A phenylalanine projects from a helix of the target, a peptidoglycan binding domain-containing protein from Alphaproteobacteria, and the starting nanobody (VHH) gathered aromatic side chains around it. All structures and effects described here were predicted by computation, and none was checked in the laboratory.

Target sequence: MQVNAGGNAIKILQRLMQNFGQNLTVDGALGPKTCKIAHELWAQAPDHTVDAYGIARRNYYYQLADRRATSRKYARRRDGGKGGWIRRAEEFISPRFQLTDMEHQQRTASWA

Starting nanobody: EVQLVESGGGLVQAGGSLRLSCVASGITLSDMPTAWYRQPPGNERDWVATIFGDITYYADSVKGRFTVSRDNAKNTLYLQMNSLEPEDTATYYCWDFRYDIWGQGTLVTVSS

Residues are numbered sequentially along each chain, not by an antibody scheme. That phenylalanine, target Phe20, met the binder's Pro33, Trp47, Phe52 and Tyr57. Nearby, binder Met32 in CDR1 and Phe97 in CDR3 lay against the target helix bearing Ala52 and Ile55, while binder Arg98 and Tyr99 reached target Glu103. The target has its own Phe97, which faced both of these binder loops.

The first variant, D31I in CDR1, was predicted to bind about as well as the starting design. Isoleucine touched target His48 and Phe97 just as aspartate had, so trading a charge for a hydrophobic group brought no evident advantage. Asp31 stayed.

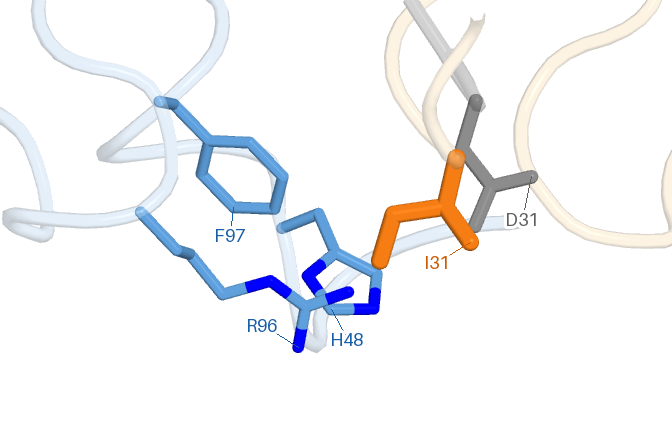
D31I beside target His48, Arg96 and Phe97, with the old side chain in gray, the new one in orange and target residues in blue. Throughout, dashed lines are the polar contacts of just the one model drawn; the discussion ignores those that don't recur across predictions.

With F97Y in CDR3, predicted affinity was lower, and the mutation was dropped. The binder's phenylalanine had occupied a hydrophobic pocket formed by target Leu16, Ala52, Ile55 and Ala56. Tyrosine kept those contacts and added hydrogen bonds to the backbone of both alanines. Those bonds probably did not repay the cost of stripping water from a hydroxyl and fitting it into the pocket.

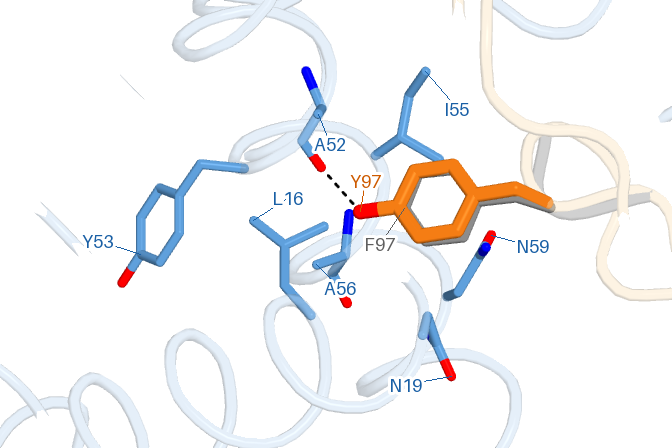
F97Y among target Leu16, Ala52, Ile55, Ala56 and Asn59.

M32L in CDR1 was predicted to bind far more weakly than the starting design. Methionine had reached target His48, Asp51, Ala52, Ile55 and Phe97, whereas leucine met only Ile55 and Phe97. The residues are similar in size, but a branched side chain may follow this surface less easily than a slender, flexible one. Met32 was retained.

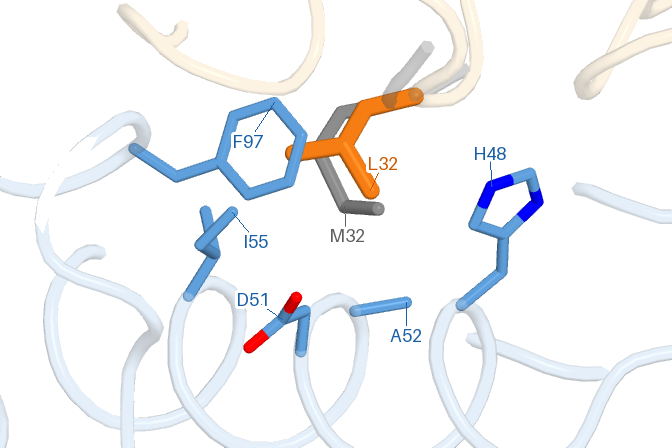
M32L with target His48, Asp51, Ala52, Ile55 and Phe97.

Next door, P33I left predicted affinity essentially unchanged and was not adopted. Both proline and isoleucine rested against target Phe20, and the larger side chain found no additional partner.

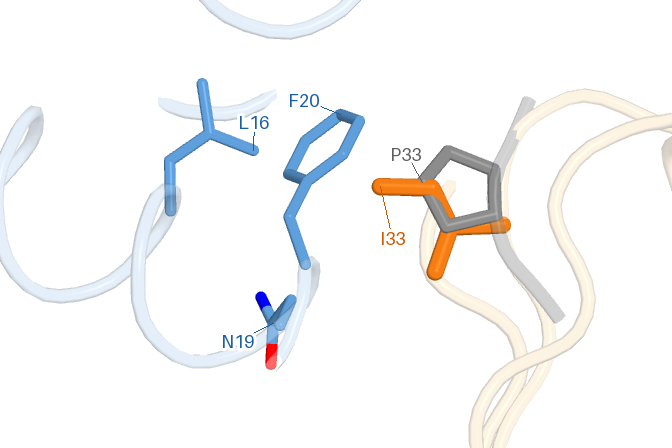
P33I near target Leu16, Asn19 and Phe20.

The M32V variant was predicted to bind worse and was set aside. Valine kept only the contact with target Phe97, which binder Ser30 no longer touched. It appears too short to reach the helix carrying target Ala52 and Ile55, though lost reach does not explain why it suffered less than leucine.

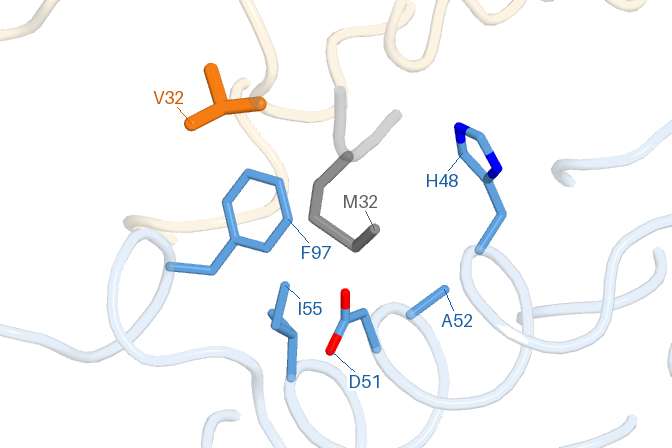
M32V with target His48, Asp51, Ala52, Ile55 and Phe97.

G53Y in CDR2 was predicted to bind more tightly, and it became the best design so far. Glycine had made no lasting contact, but tyrosine leaned against target His48. Binder Phe52 also gained contact with target Ala52, and binder Tyr57 formed a hydrogen bond to target Gln44. Adding a side chain here plausibly covered unused surface and helped seat the loop.

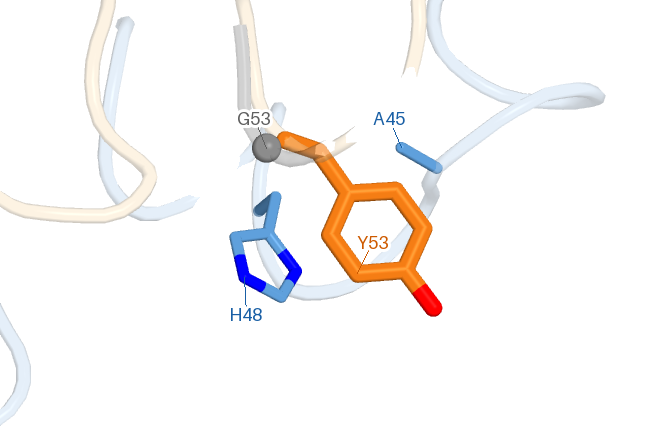
G53Y beside target Ala45 and His48.

On that new background, I27L in CDR1 made no appreciable difference to predicted binding. Either isomer only grazed target Glu103, suggesting a peripheral position. Binder Arg98 lost a hydrogen bond to the backbone of target Phe97 without evident cost. Ile27 remained.

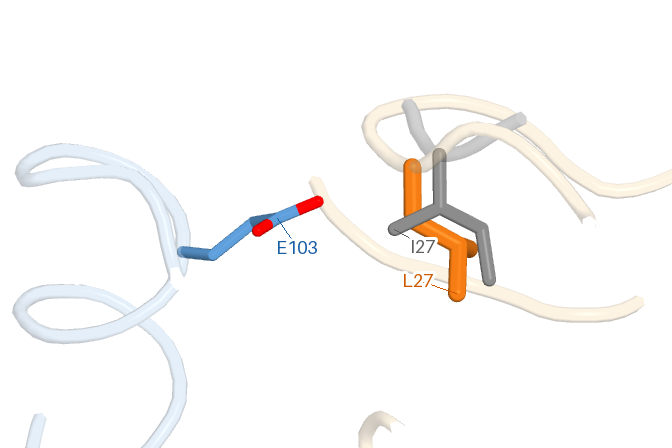
I27L next to target Glu103.

The pair Y53T/F97W had lower predicted affinity than the best design so far and was discarded. Threonine still touched target His48, although binder Asp31 lost its hold on that residue. Tryptophan kept the pocket contacts, reached target Asn19 and donated a hydrogen bond to the backbone of target Ala52. The larger ring may have crowded the pocket, but removing binder Tyr53 could also account for the decline.

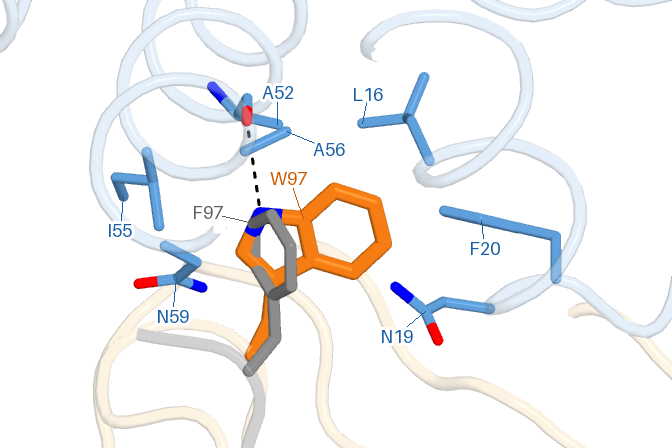
F97W among target Leu16, Asn19, Ala52, Ile55 and Ala56.

M32L, now made alongside binder Tyr53, was again predicted to bind much worse and was rejected. As before, leucine gave up target His48, Asp51 and Ala52, and this time binder Phe52 also lost contact with Ala52. The improved CDR2 evidently could not offset leucine in CDR1.

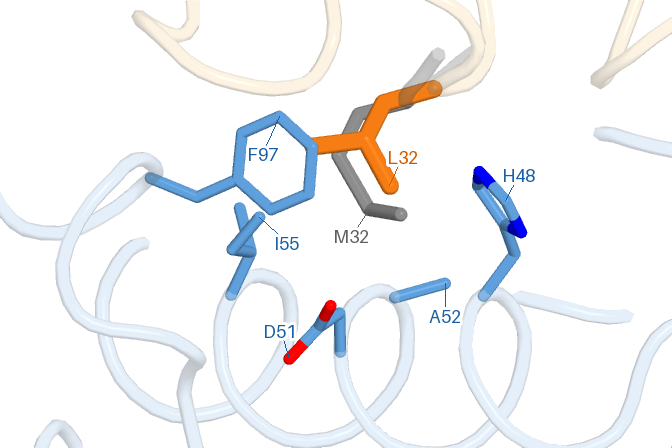
M32L against target His48, Asp51, Ala52, Ile55 and Phe97.

By the model, M32N/Y53L was about as likely to bind as the best design so far, which stayed in place. Leucine preserved the contact with target His48, but asparagine merely brushed target Phe97. A new salt bridge from binder Asp31 to target Arg96, and contact between binder Pro33 and target Ile55, may have compensated. Losing methionine's contacts was therefore not always costly, so they cannot be the whole explanation at position 32.

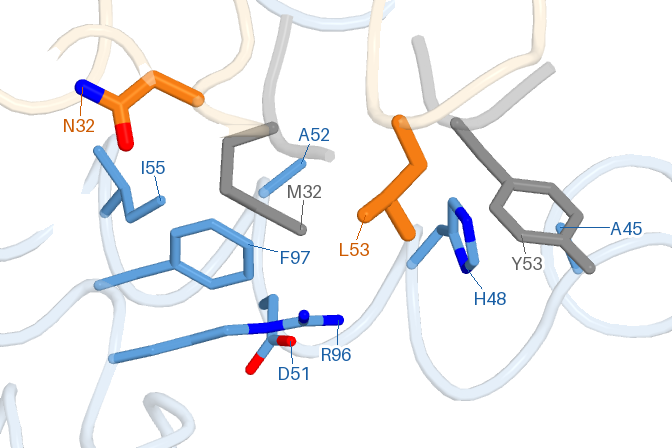
M32N/Y53L with target His48, Asp51, Ala52, Ile55, Arg96 and Phe97.

For M32V/Y99F, predicted affinity was far lower, and the pair was not kept. Valine again touched only target Phe97. In CDR3, phenylalanine gave up tyrosine's hydrogen bonds to the backbone of target Glu103 and Arg107, lying instead against Leu99, Glu103, Gln106 and Arg107. Valine had already been unfavorable alone, making it a likely contributor, but this variant could not separate the two effects.

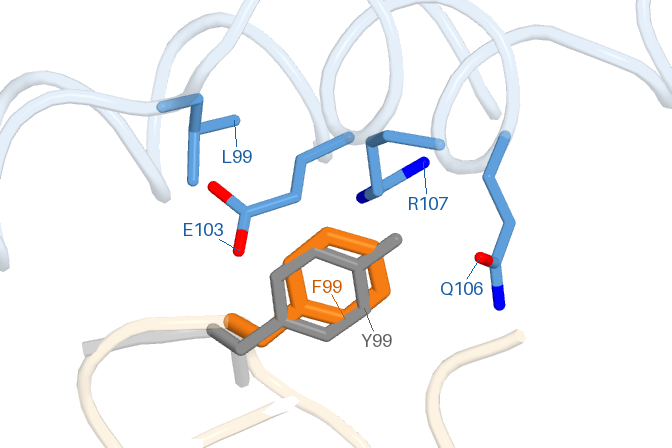
Y99F beside target Leu99, Glu103, Gln106 and Arg107.

P33L/Y99F was predicted to bind better, and both mutations joined G53Y in the best design so far. Leucine kept proline's contact with target Phe20 and extended to Asn19. Binder Phe99 again traded hydrogen bonds for broader contact along target Leu99, Glu103, Gln106 and Arg107, while binder Val2 and Trp47 gained target Gln106 and Asn19, respectively. Closer nonpolar packing is a reasonable explanation, although neither mutation was tested alone.

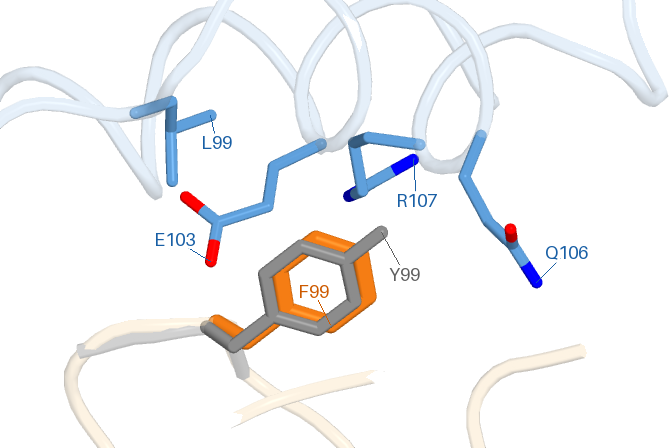
Y99F with target Leu99, Glu103, Gln106 and Arg107.

R98K in CDR3 was predicted to bind more weakly than this updated design. Lysine preserved the salt bridge to target Glu103, the contact with target Phe97 and the main-chain hydrogen bond to target Arg58. It lost arginine's hydrogen bond to the backbone of target Gln98. Charge alone seems insufficient here, perhaps because arginine's broad guanidinium group can engage several partners at once. Arg98 stayed.

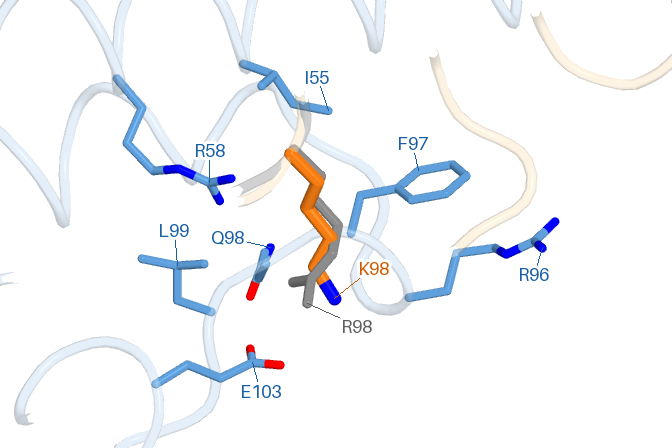
R98K among target Arg58, Phe97, Gln98 and Glu103.

The CDR2 pair Y53K/Y57Q gave similar predicted affinity and was not carried forward. Lysine still lay against target His48, and glutamine against target Phe20, though the hydrogen bond to target Gln44 disappeared. Binder Asp31 regained a hydrogen bond to His48. In this combination, long polar side chains apparently could stand in for the rings.

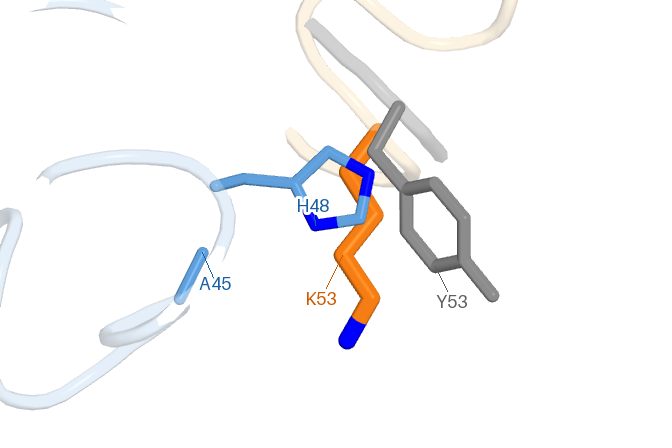
Y53K beside target Ala45 and His48.

With L33I, predicted binding also held steady, so Leu33 remained. Isoleucine kept target Phe20 but lost Asn19, while binder Asp31 recovered its contact with target His48. Leucine's extra reach thus looked dispensable, a reason for caution in crediting it with the earlier gain from P33L/Y99F.

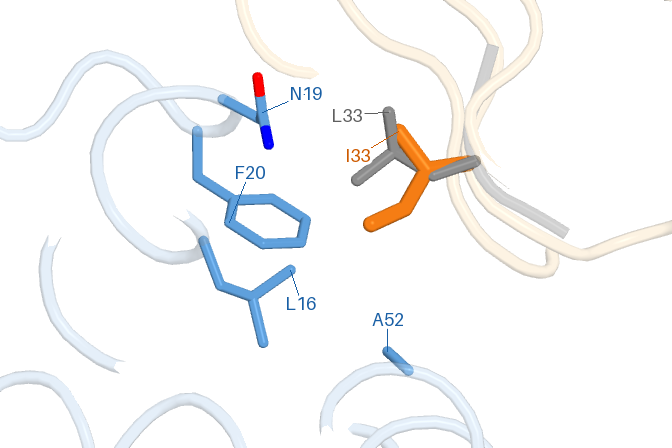
L33I near target Leu16, Asn19, Phe20 and Ala52.

F97Y/R98N made the nanobody less likely to bind, by the model, and was dropped. Tyrosine again brought a hydroxyl into the hydrophobic pocket. Asparagine found hydrogen bonds with target Arg58, Asn59 and Phe97, but forfeited the salt bridge to Glu103 and the bond to Gln98. Either mutation could have contributed, since single changes at both positions had been unfavorable.

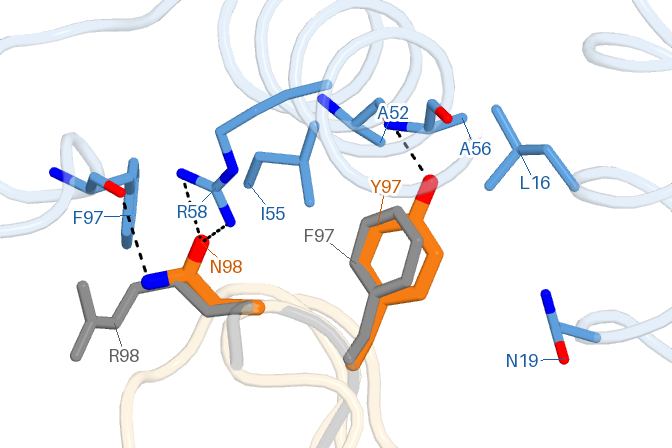
F97Y/R98N with target Leu16, Ala52, Ile55, Ala56, Arg58 and Phe97.

At the start of CDR2, T50R lowered predicted affinity, and threonine was retained. Its hydrogen bond to the backbone of target Asn19 gave way to one between arginine and the backbone of target Gln18. Arginine itself touched Asn19, but binder Tyr37 and Trp47 lost that partner, and binder Leu33 lost target Phe20. The long side chain probably disrupted a closely fitted cluster.

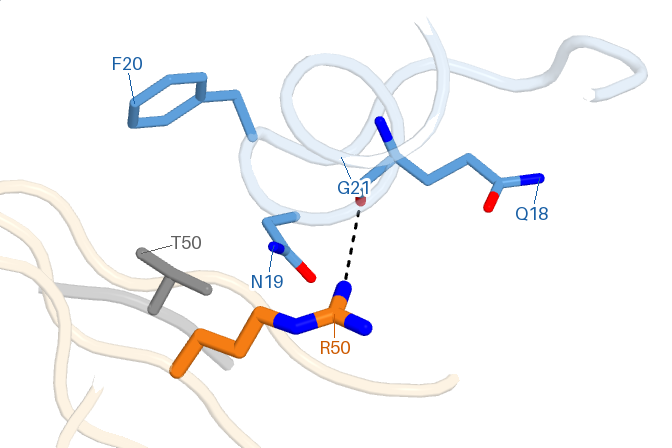
T50R beside target Gln18, Asn19, Phe20 and Gly21.

I55K, also in CDR2, raised predicted affinity and was added to the best design so far. The binder's isoleucine had only skimmed target Gln44 and Ala45, and lysine made no persistent contact, so direct contacts do not explain the gain. Binder Tyr53 newly reached target Phe97. A charged residue may simply suit this largely exposed position better.

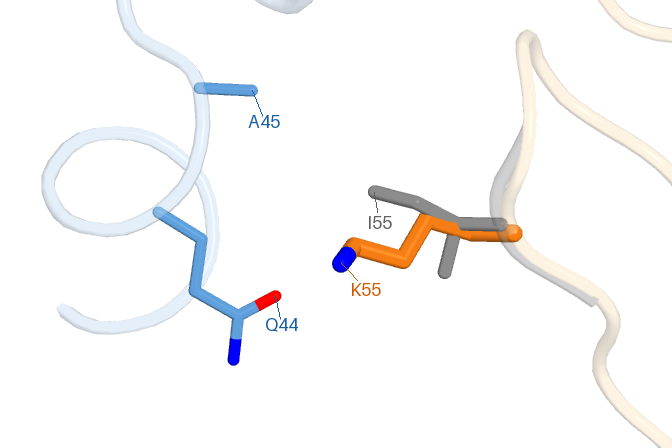
I55K near target Gln44 and Ala45.

F97V in CDR3 was predicted to bind far worse and was rejected. The main-chain hydrogen bond to target Asn59 survived, but valine touched only target Ile55, leaving Leu16, Ala52 and Ala56 uncovered. Being hydrophobic was apparently not enough without the volume to fill the pocket.

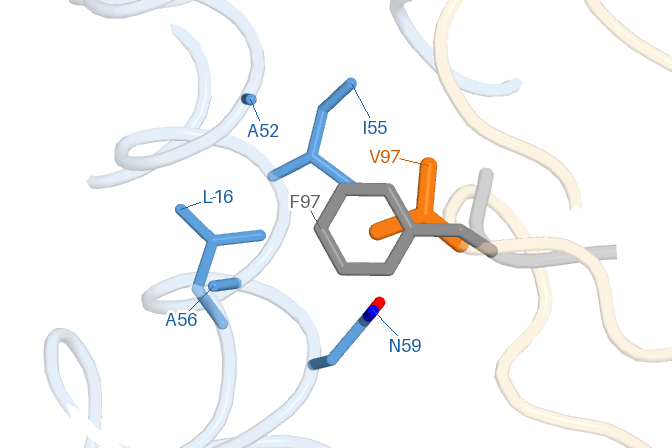
F97V among target Leu16, Ala52, Ile55, Ala56 and Asn59.

The best design overall carried P33L/G53Y/I55K/Y99F. It was predicted to bind far better than the starting nanobody, and its interface was modelled with confidence.

Final sequence: EVQLVESGGGLVQAGGSLRLSCVASGITLSDMLTAWYRQPPGNERDWVATIFYDKTYYADSVKGRFTVSRDNAKNTLYLQMNSLEPEDTATYYCWDFRFDIWGQGTLVTVSS

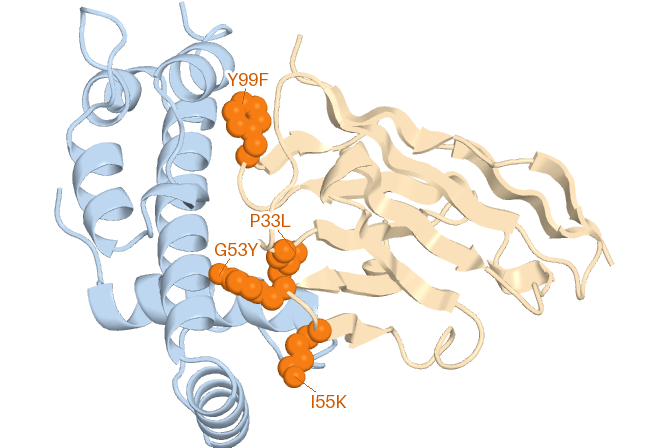
The final complex, with the target in pale blue, the binder in pale orange and the side chains changed by P33L/G53Y/I55K/Y99F as orange spheres.

Against this target, the predictions favor a binder anchored through CDR3. Phenylalanine at binder position 97 fills the pocket of target Leu16, Ala52, Ile55 and Ala56, and arginine at 98 engages both target Glu103 and the backbone of Gln98. In CDR1, methionine at 32 is the best-supported choice, although asparagine was tolerated together with Y53L. A compact threonine at 50 suits the cluster around target Asn19 and Phe20.

Around that core, the predictions favor a side chain at binder position 53 that reaches target His48, with the clearest evidence for tyrosine. They also favor lysine over isoleucine at 55, and leucine at 33 together with phenylalanine at 99. They argue against leucine or valine at 32, arginine at 50, lysine at 98, and valine, tyrosine or possibly tryptophan at 97. In that hydrophobic pocket especially, extra modelled hydrogen bonds were a poor guide to predicted affinity.